Q: Let's go through a binder for a YdhG-like domain-containing protein from Bacteroidota, one replacement at a time.
Target sequence: MKSTDVFELVIQDFSEEIKNIAREIRNLVYKVFPEAVEVVWITQKNIGFGTGSKKKTEHFCWLMPATNHVTFGFNYGAELPDPKNLLEGTGKLFRHCKIKSIAALDNPDLIKLLKYATTYRVPTNK
Starting binder, 85 residues: DVKVEVGRSEDGNPKFTRYVDGLTIEVYFRIDENGKPYFDYVFIDENGKFLKTIRIYIELAPDEDEDEDIYDSADMLLDKAIDKF

Structure prediction before any mutation:
């Protein structure tokens, strides 16, 4: 088997539309934070991103593809400034939004949430 | 519109109860006989009648071993359980 991108393995059984949304979320994360460390959970099919590999202390966002959307979540989402109420969820700290198209990623308020998340309650790698 | 209660089942395992769209969803964290962790999402109607259990196997992060760590993971997978229901 050629060099395997585990991200692609996790998303392989979703529709092309869902795969493209997942790829564009991943691209956005790396655009905002080029040094992002990616962890893939193959069993539950979600991908976490952080300043390091430790979920509890270093991750700031995650994505999880579904049949009709890709969930884009924030590990400390309950504490992030969200004046436009983009985030939903009932977790202690986890909040998320459902991304139904690539165009949704152009929302400047979502990009602001992501930028804030990369430095909130996570250690600095630089 | 979603209420969450945190507790333990009679066998001592973590239990999280959620109320969504007239359903009660009891979420149990367990380890199977092969050592594999999973959540059981038990769907119960508004009258207390059992409807269905959706089991989702997971991989825990090395540092995800407390009830509060598991709680966010259970919430993250709730939509996946609902999609399977």
């Amino acid at each position: 088997m050629k060099s395997t991108d585990v991200f692609e393995l996790v998303i392989q059984d979703f529709s092309e539309e869902i795969k493209n949304i997942a790829r564009e979320i991943r691209n956005l994360v790396y655009k905002v934070f080029p040094e992002a460390v990616e962890v893939v959970w193959i069993t539950q099919k979600n991908i976490g991103f952080g300043t390091g590999s430790k979920k509890k202390t270093e991750h700031f966002c995650w994505l999880m593809p579904a049949t009709n959307h890709v969930t884009f979540g924030f590990n400390y989402g309950a504490e992030l400034p969200d004046p436009k109420n983009l985030l939903e969820g009932t977790g202690k700290l986890f909040r998320h939004c459902k991304i139904k198209s690539i165009a949704a990623l152009d929302n400047p308020d979502l990009i602001k949430l992501l930028k804030y998340a990369t430095t909130y309650r996570v250690p600095t790698n630089k | 519109d979603v209420k969450v209660e945190v507790g333990r089942s009679e066998d001592g395992n973590p239990k999280f109860t959620r109320y969504v769209d007239g359903l009660t969803i009891e979420v149990y964290f367990r380890i199977d006989e092969n050592g594999k962790p999973y959540f059981d999402y038990v769907f119960i109607d508004e009258n207390g009648k059992f409807l269905k259990t959706i089991r989702i196997y997971i991989e825990l992060a090395p540092d995800e071993d407390e009830d509060e760590d598991i709680y966010d993971s259970a919430d993250m997978l709730l939509d996946k359980a609902i999609d399977k229901f």
How does the starting design sit?

A: First, a caution: both the complexes and the verdicts on binding here come from computer models, not from the bench, so whether any of these designs really binds is unknown. In the modelled complex, the binder's main helix, roughly residues 68 to 83, and the acidic loop before it cover most of the site. The loop's Glu64 and Glu66 form salt bridges with the target's Lys55 and Lys56, while Glu59 hydrogen-bonds to the target backbone at Ile42 and Thr43. On the helix, Asp72 and Asp75 meet the target loop from Thr90 to Phe94, Met76 sits against Asn46, Trp62, Met64 and Phe94, and Asp79 pairs with Lys98. At the binder's other end, Val2 and Val4 rest against Thr90.

Q: Trial 1 puts glutamine in place of Asp72. That aspartate lies against the target's Gly91, Lys92 and Phe94, and its side chain hydrogen-bonds to the backbone of Lys92 and Leu93. Would the complex be more or less stable?

A: More stable, by prediction, so the replacement is carried forward. Gln72 hydrogen-bonds to the backbone of Leu93 and Phe94 and keeps its contact with Phe94, though it leaves Gly91 and Lys92. The likely reason is that the longer, still polar side chain reaches further along this loop.

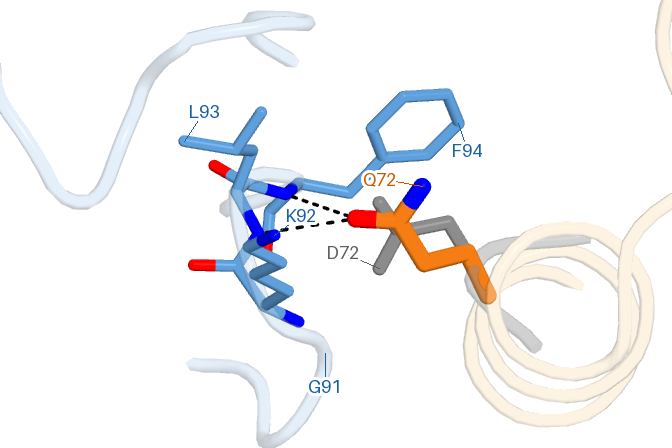
Glutamine in place of Asp72, with the old side chain in gray, the new one in orange and the target's Gly91, Lys92, Leu93 and Phe94 in blue. The close-ups each come from a single predicted structure, whose polar contacts are dashed; the discussion ignores those that don't recur across predictions.

Q: Trial 2 makes three replacements on the helix: tyrosine in place of Asp69, leucine in place of Asp75 and tryptophan in place of Asp79. Asp69 has a salt bridge with the target's Lys56, Asp75 hydrogen-bonds to Thr90, and Asp79 has a salt bridge with Lys98. Statement: together they would impair recognition of the target. True?

A: True; recognition is predicted to be impaired, and badly. The best design so far stays as it was. The model finds no reliable placement for this variant, so there are no new contacts to read. Three negative charges facing a lysine-rich surface are gone at once, which probably hurts, but the trial can't say which matters most.

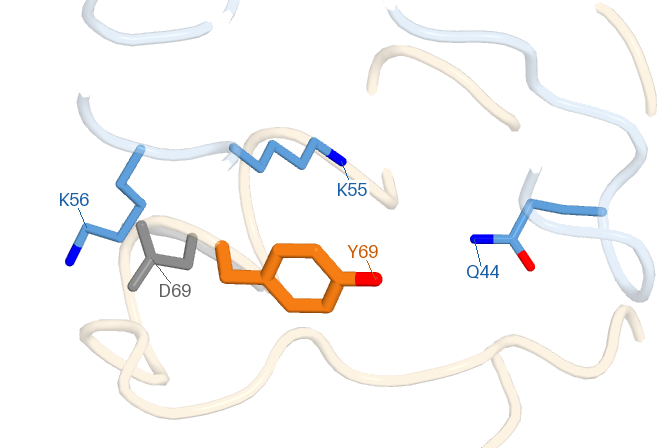
Tyrosine in place of Asp69, laid onto the earlier design's pose, near the target's Gln44, Lys55 and Lys56.

Q: Trial 3 is a single replacement, tyrosine in place of Ser73. The serine sits on the helix and only grazes the target's Lys55. What's that likely to do to binding?

A: Likely diminish it, by a large margin in the predictions, so Ser73 stays for now. Again the modelled pose is unreliable. Tyrosine is much bulkier than serine and may not fit in this setting, but no dependable contacts confirm that.

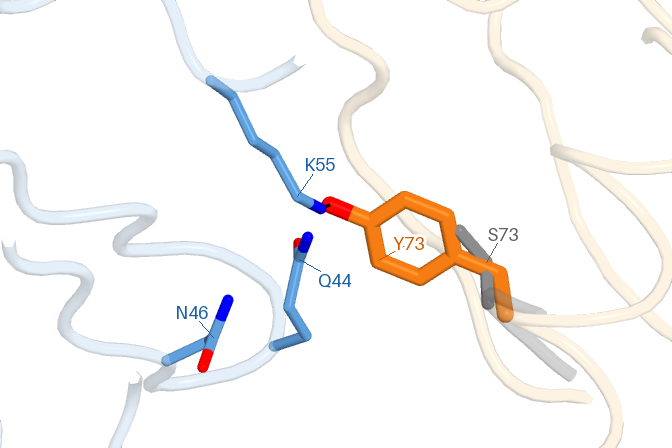
Tyrosine in place of Ser73, near the target's Gln44, Asn46 and Lys55.

Q: Trial 4 pairs leucine in place of Glu59 with glutamine in place of Glu68. Glu59, in the loop before the helix, packs against the target's Trp41 and Thr43 and hydrogen-bonds to Thr43 and to the backbone of Ile42 and Thr43. Its own backbone also bonds to Gln44. Glu68 lies against Lys92. If we make both, do we lose affinity?

A: Yes, predicted affinity falls sharply, and neither is kept. The pose can't be trusted, so the new contacts are unknown. Leucine's side chain cannot form the hydrogen bonds glutamate makes, a plausible cause, though the change at 68 is mixed in.

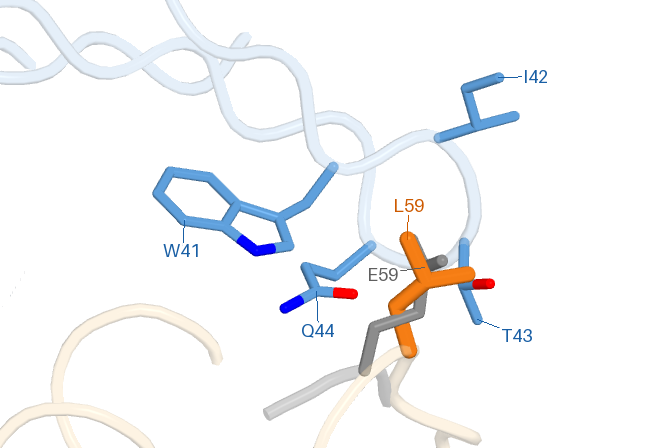
Leucine in place of Glu59, laid onto the earlier design's pose, near the target's Trp41, Ile42, Thr43 and Gln44.

Q: Trial 5 returns to Glu59, now with isoleucine in its place, plus lysine in place of Gln72. Glu59 has the same contacts as before, and Gln72 hydrogen-bonds to the backbone of the target's Leu93 and Phe94. What does the pair do to the binder's affinity for the target?

A: Lowers it, and the predicted drop is large. Both residues revert. No dependable pose emerges here either. Isoleucine can't replace glutamate's hydrogen bonds, and lysine brings positive charge close to the target's Lys92; either could contribute.

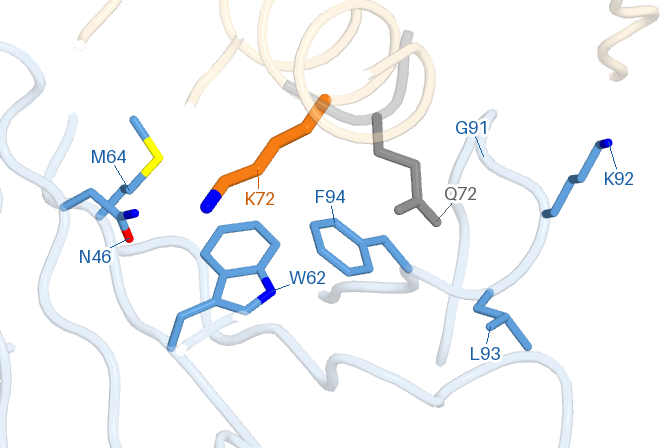
Lysine in place of Gln72, near the target's Asn46, Trp62, Met64, Gly91, Lys92, Leu93 and Phe94.

Q: Trial 6 combines tyrosine in place of Arg18, aspartate in place of Glu64 and tyrosine in place of Ser73. Arg18, on a strand, has a marginal contact with the target's Thr90. Glu64 has a salt bridge with Lys55, and Ser73 grazes that same lysine. Is the complex more or less stable?

A: More stable, the models predict, and all three go forward. Tyr18 still makes only marginal contact with Thr90, Asp64 keeps the salt bridge with Lys55, and Tyr73 now hydrogen-bonds to Lys55. That bond may help, yet the same tyrosine fared far worse alone in trial 3. The contacts don't explain the reversal, so the credit belongs to the combination.

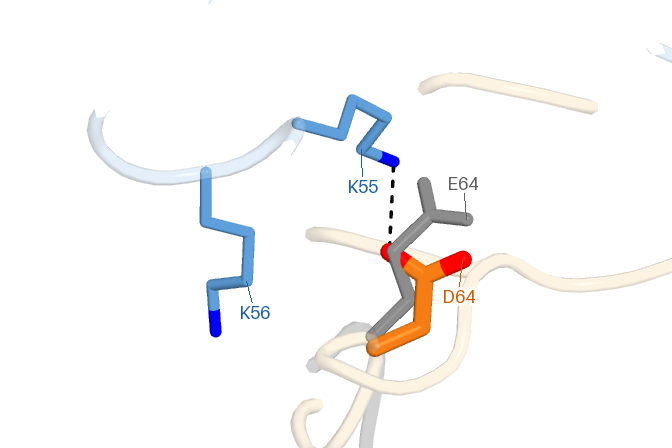
Aspartate in place of Glu64, near the target's Lys55 and Lys56.

Q: Trial 7 puts asparagine in place of Asp63 and glutamate in place of Lys80. Asp63's side chain hydrogen-bonds to the backbone of the target's Lys55 and Lys56, and Lys80's bonds to the backbone of Gln44. Statement: this would impair recognition. True?

A: Not true; recognition is predicted to improve, and both are kept. Surprisingly, Asn63 has no steady contact and Glu80 only skims Met64. The binder shifts as a whole: Val2 reaches Gly91, Gln72 reaches Lys56 and Tyr73 hydrogen-bonds to Trp41, while Asp64 and Asp65 lose salt bridges with Lys55 and Lys56. The gain may come from the new seating, but the contacts don't settle it or separate the two replacements.

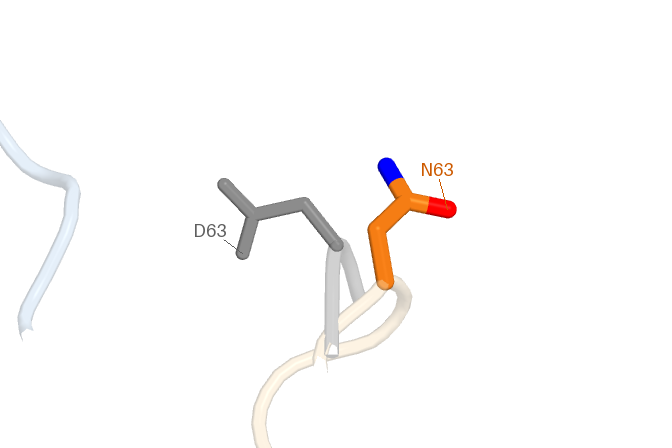
Asparagine in place of Asp63, with the old binder laid onto the new pose and no target residue close enough to be drawn.

Q: Trial 8 tries methionine in place of Glu59 and leucine in place of Glu68. Glu59 still holds the target's Trp41 to Gln44 stretch as before, while Glu68 now just touches Lys56. What's the likely effect on binding?

A: Likely a large loss, according to the predictions, so both glutamates stay. The model gives no trustworthy pose. Methionine has length but no charge and can't restore glutamate's hydrogen bonds, which probably matters, with the caveat that position 68 changes too.

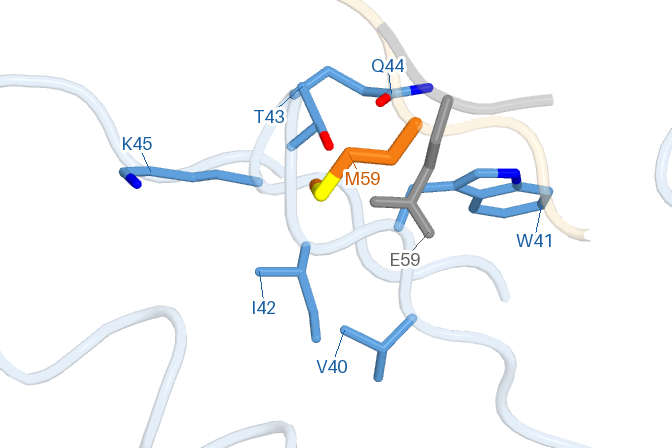
Methionine in place of Glu59, laid onto the earlier design's pose, near the target's Val40, Trp41, Ile42, Thr43, Gln44 and Lys45.

Q: Trial 9 has phenylalanine in place of Val2, glutamate in place of Asp75 and valine in place of Ile82. Val2 rests against the target's Gly91 and Lys92. Asp75 touches Gly91, Lys92 and Phe94 and hydrogen-bonds to the backbone of Lys92. Ile82 packs against Thr90. Do we lose affinity?

A: Yes, predicted affinity falls, and none of the three is kept. Phe2 has only a faint contact with Thr90, Val82 has no steady one, and Glu75 moves to Gly89, Thr90 and His96. The pose shifts, and Tyr73 loses its hydrogen bond to Trp41. Valine's smaller size may explain the lost contact at 82, but the overall drop can't be assigned to one replacement.

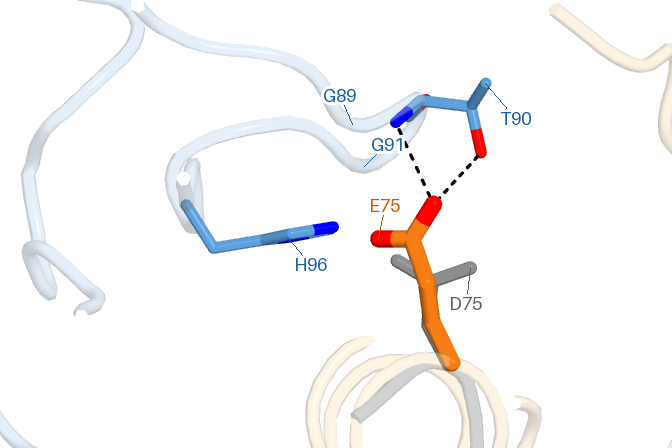
Glutamate in place of Asp75, with the old binder laid onto the new pose, near the target's Gly89, Thr90, Gly91 and His96.

Q: Trial 10 puts serine in place of Asp1 and phenylalanine in place of Tyr71. Asp1 has no steady contact with the target, and Tyr71, on the helix, only brushes Lys92. What do they do to affinity?

A: Raise it, in the predictions, and both are carried forward. Ser1 still touches nothing steadily, but Phe71 packs against Lys92 and Leu93. Val4 also settles on Lys92, and Asp64 forms a salt bridge with Lys54. A plausible reason is that a ring without a hydroxyl suits the greasy side of Leu93, although serine at 1 arrives in the same trial.

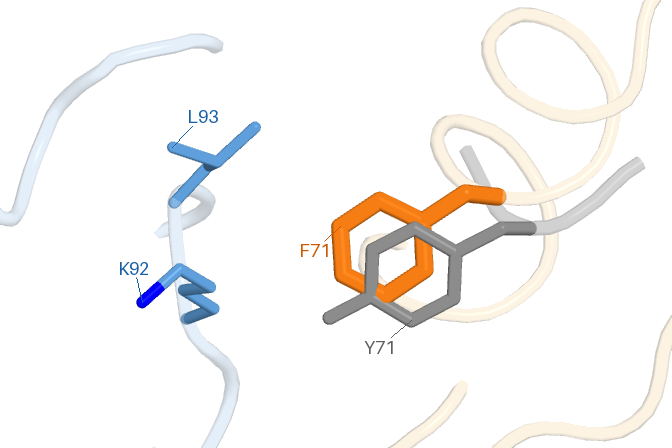
Phenylalanine in place of Tyr71, near the target's Lys92 and Leu93.

Q: Trial 11 changes that position alone: lysine in place of Phe71, which packs against the target's Lys92 and Leu93. Is the complex more or less stable?

A: Less stable, by prediction, so Phe71 stays. Lys71 hydrogen-bonds to Thr90, side chain and backbone, but gives up the packing on Lys92 and Leu93, and the binder shifts. Losing the aromatic ring and adding positive charge near Lys92 probably outweigh the new bonds.

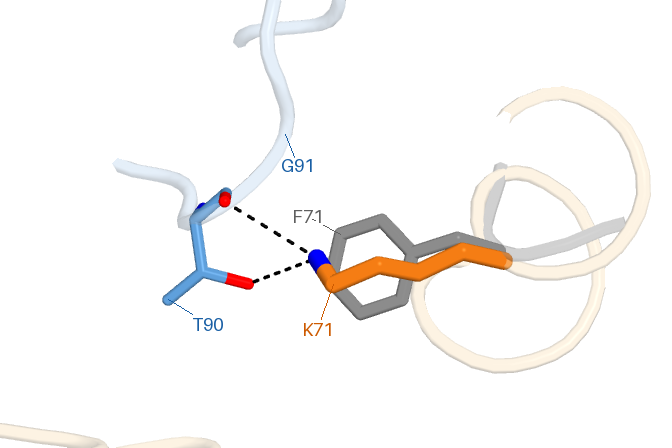
Lysine in place of Phe71, with the old binder laid onto the new pose, near the target's Thr90 and Gly91.

Q: Trial 12 puts leucine in place of Ile58 and tyrosine in place of Phe71. Ile58, on a strand, packs against the target's Gln44; Phe71 packs against Lys92 and Leu93. Statement: recognition would be impaired. True?

A: True, and the predicted impairment is large. Neither is adopted. Leu58 only skims Thr43 and Gln44. Tyr71 hydrogen-bonds to Thr90 and lies against Thr90 and Gly91 instead of Lys92 and Leu93. The hydroxyl may favor that polar neighbor over the greasy one, but the leucine could be equally to blame.

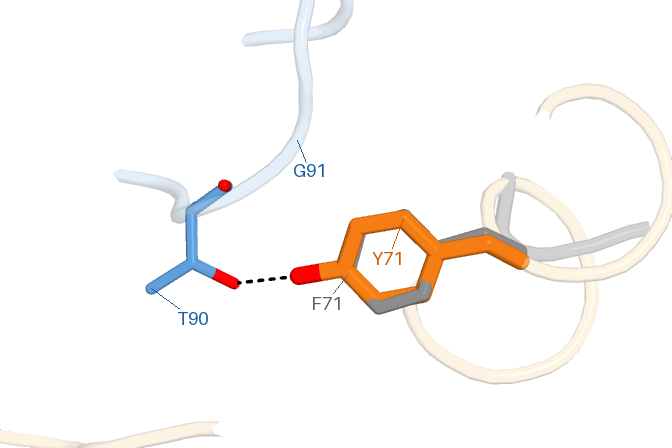
Tyrosine in place of Phe71, with the old binder laid onto the new pose, near the target's Thr90 and Gly91.

Q: Trial 13 combines leucine in place of Tyr57, glutamine in place of Asn63 and glutamate in place of Asp83. Tyr57 lightly touches the target's Thr43 and Gln44, Asn63 hydrogen-bonds to Lys54 through its own backbone, and Asp83 has a salt bridge with Lys98. What's this likely to do?

A: Likely diminish binding, with a large predicted loss, so all three are dropped. Leu57 barely meets Thr43, Gln63's backbone bonds to Lys56 instead, and Glu83 hydrogen-bonds to Thr67. Losing the salt bridge with Lys98 may cost something, but the whole pose moves and the three effects can't be separated.

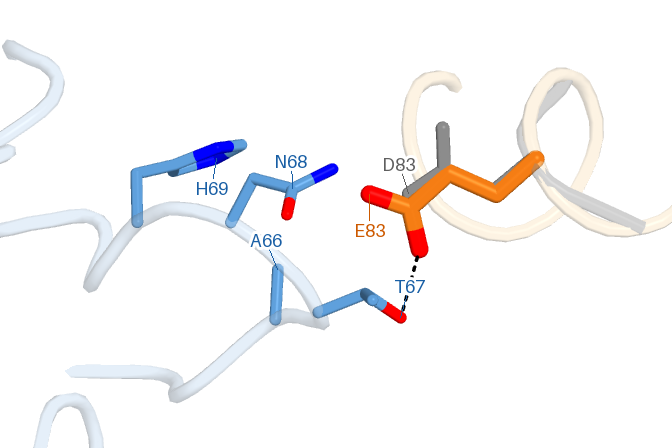
Glutamate in place of Asp83, with the old binder laid onto the new pose, near the target's Ala66, Thr67, Asn68 and His69.

Q: Trial 14 has phenylalanine in place of Tyr57 and isoleucine in place of both Phe71 and Tyr73. Tyr57 has slight contact with the target's Thr43 and Gln44, Phe71 packs against Lys92 and Leu93, and Tyr73 hydrogen-bonds to Trp41 and packs against Trp41 and Lys55. Do we lose affinity?

A: Yes, a great deal of it, the predictions say, and the best design so far is unchanged. Phe57 has slight contact with Thr43, Ile71 has no steady contact, and Ile73 merely grazes Gln44. Isoleucine has neither an aromatic ring nor a hydroxyl, which fits the contacts lost at 71 and 73, though no single replacement can be singled out.

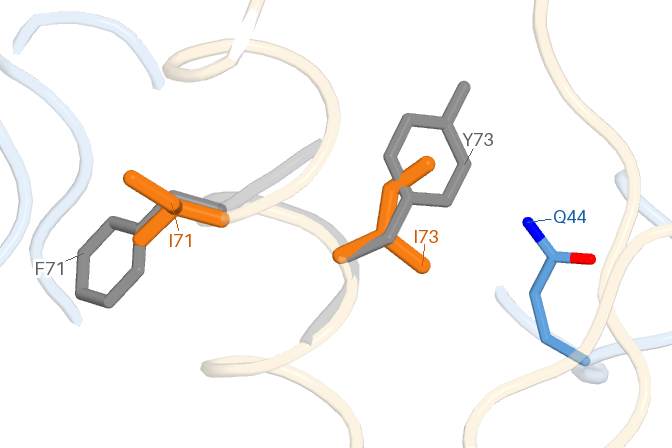
Isoleucine in place of Tyr73 and of Phe71, with the old binder laid onto the new pose, near the target's Gln44.

Q: Trial 15 is subtler: aspartate in place of Glu59 and glutamate in place of Asp79. Glu59 has its usual bonds and packing along the target's Trp41 to Gln44, and Asp79 packs against Gly89 and His96 and hydrogen-bonds to Thr90. What happens to affinity?

A: It drops, and by a lot in the predictions, so both originals stay. Asp59 still bonds to Thr43 and, through its backbone, to Gln44, but loses the packing and the bonds to the target backbone. Glu79 leaves Thr90 for a salt bridge with Lys98. The charge is the same at both positions, so side-chain length is the probable issue, at one or both.

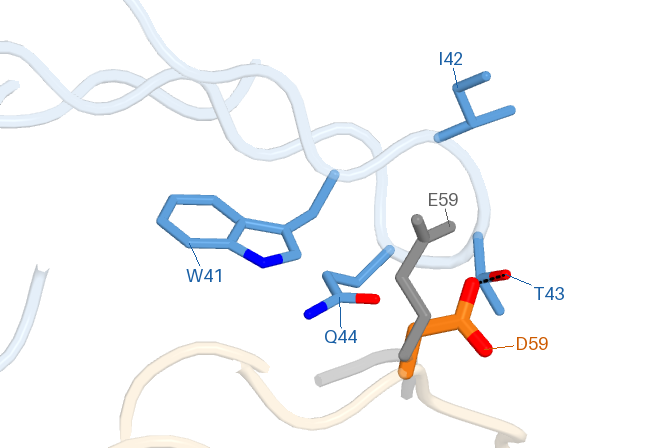
Aspartate in place of Glu59, near the target's Trp41, Ile42, Thr43 and Gln44.

Q: Trial 16 puts leucine in place of Glu59 and valine in place of Phe71. Glu59 has the same contacts as in the last trial, and Phe71 packs against the target's Lys92 and Leu93. Is the complex more or less stable?

A: Far less stable, by prediction, and neither is kept. There is no reliable pose to inspect. The pair removes glutamate's hydrogen-bonding group and phenylalanine's ring together, so both probably contribute, in unknown shares.

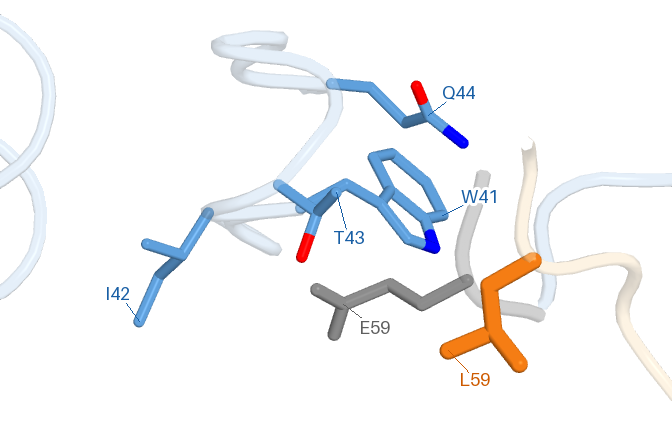
Leucine in place of Glu59, near the target's Trp41, Ile42, Thr43 and Gln44.

Q: So which design is the overall best?

A: The one from trial 10, predicted to bind far better than the starting design. It carries Ser1, Tyr18, Asn63, Asp64, Phe71, Gln72, Tyr73 and Glu80.
Final sequence: SVKVEVGRSEDGNPKFTYYVDGLTIEVYFRIDENGKPYFDYVFIDENGKFLKTIRIYIELAPNDDEDEDIFQYADMLLDEAIDKF

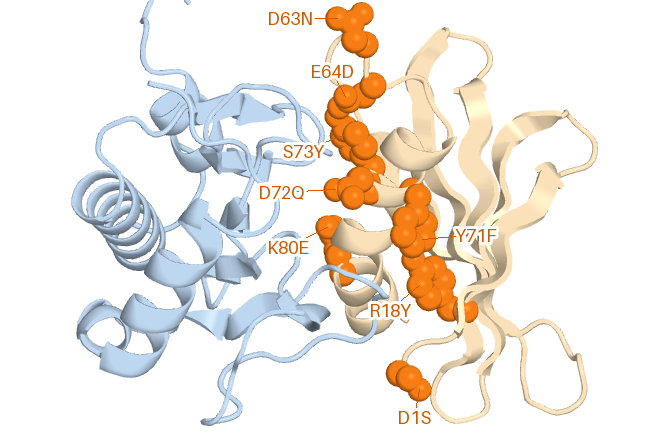
The whole final complex, with the target in pale blue, the binder in pale orange and the side chains that differ from the start as orange spheres.

Q: What does this target want from a binder, then?

A: The predictions favor a glutamate at 59, where its side chain can both pack and hydrogen-bond along Trp41 to Thr43. Leucine, isoleucine, methionine and even aspartate all appear in variants that fare far worse, though always alongside another replacement.

At 71 they favor phenylalanine against Lys92 and Leu93. Lysine there is worse on its own, while tyrosine, isoleucine and valine appear only in poorer combinations. Next door at 72, a neutral, polar glutamine is favored over aspartate, a result that stands on a single replacement.

The target's lysines call for acids: in the final model, Asp64, Glu66, Glu68 and Asp69 face Lys54 and Lys56, and Asp83 faces Lys98. Asp75 and Asp79 instead serve mainly as hydrogen-bonders to the loop from Thr90 to Phe94. Making either one longer, or swapping both for greasy residues, goes with losses in mixed trials. Not every acid is needed, since asparagine at 63 is part of an improvement.

Greasy side chains still have a place: Met76 against Trp62 and Phe94, Leu77 against Met64, and Ile82 against Thr90. Tyr73 suits the final setting, where it meets Trp41 and Lys55, but its failure alone in trial 3 shows that its value depends on its surroundings. So the predictions advise against trading Glu59 for a greasy residue, placing a lysine at 71, or stripping several helix acids at once.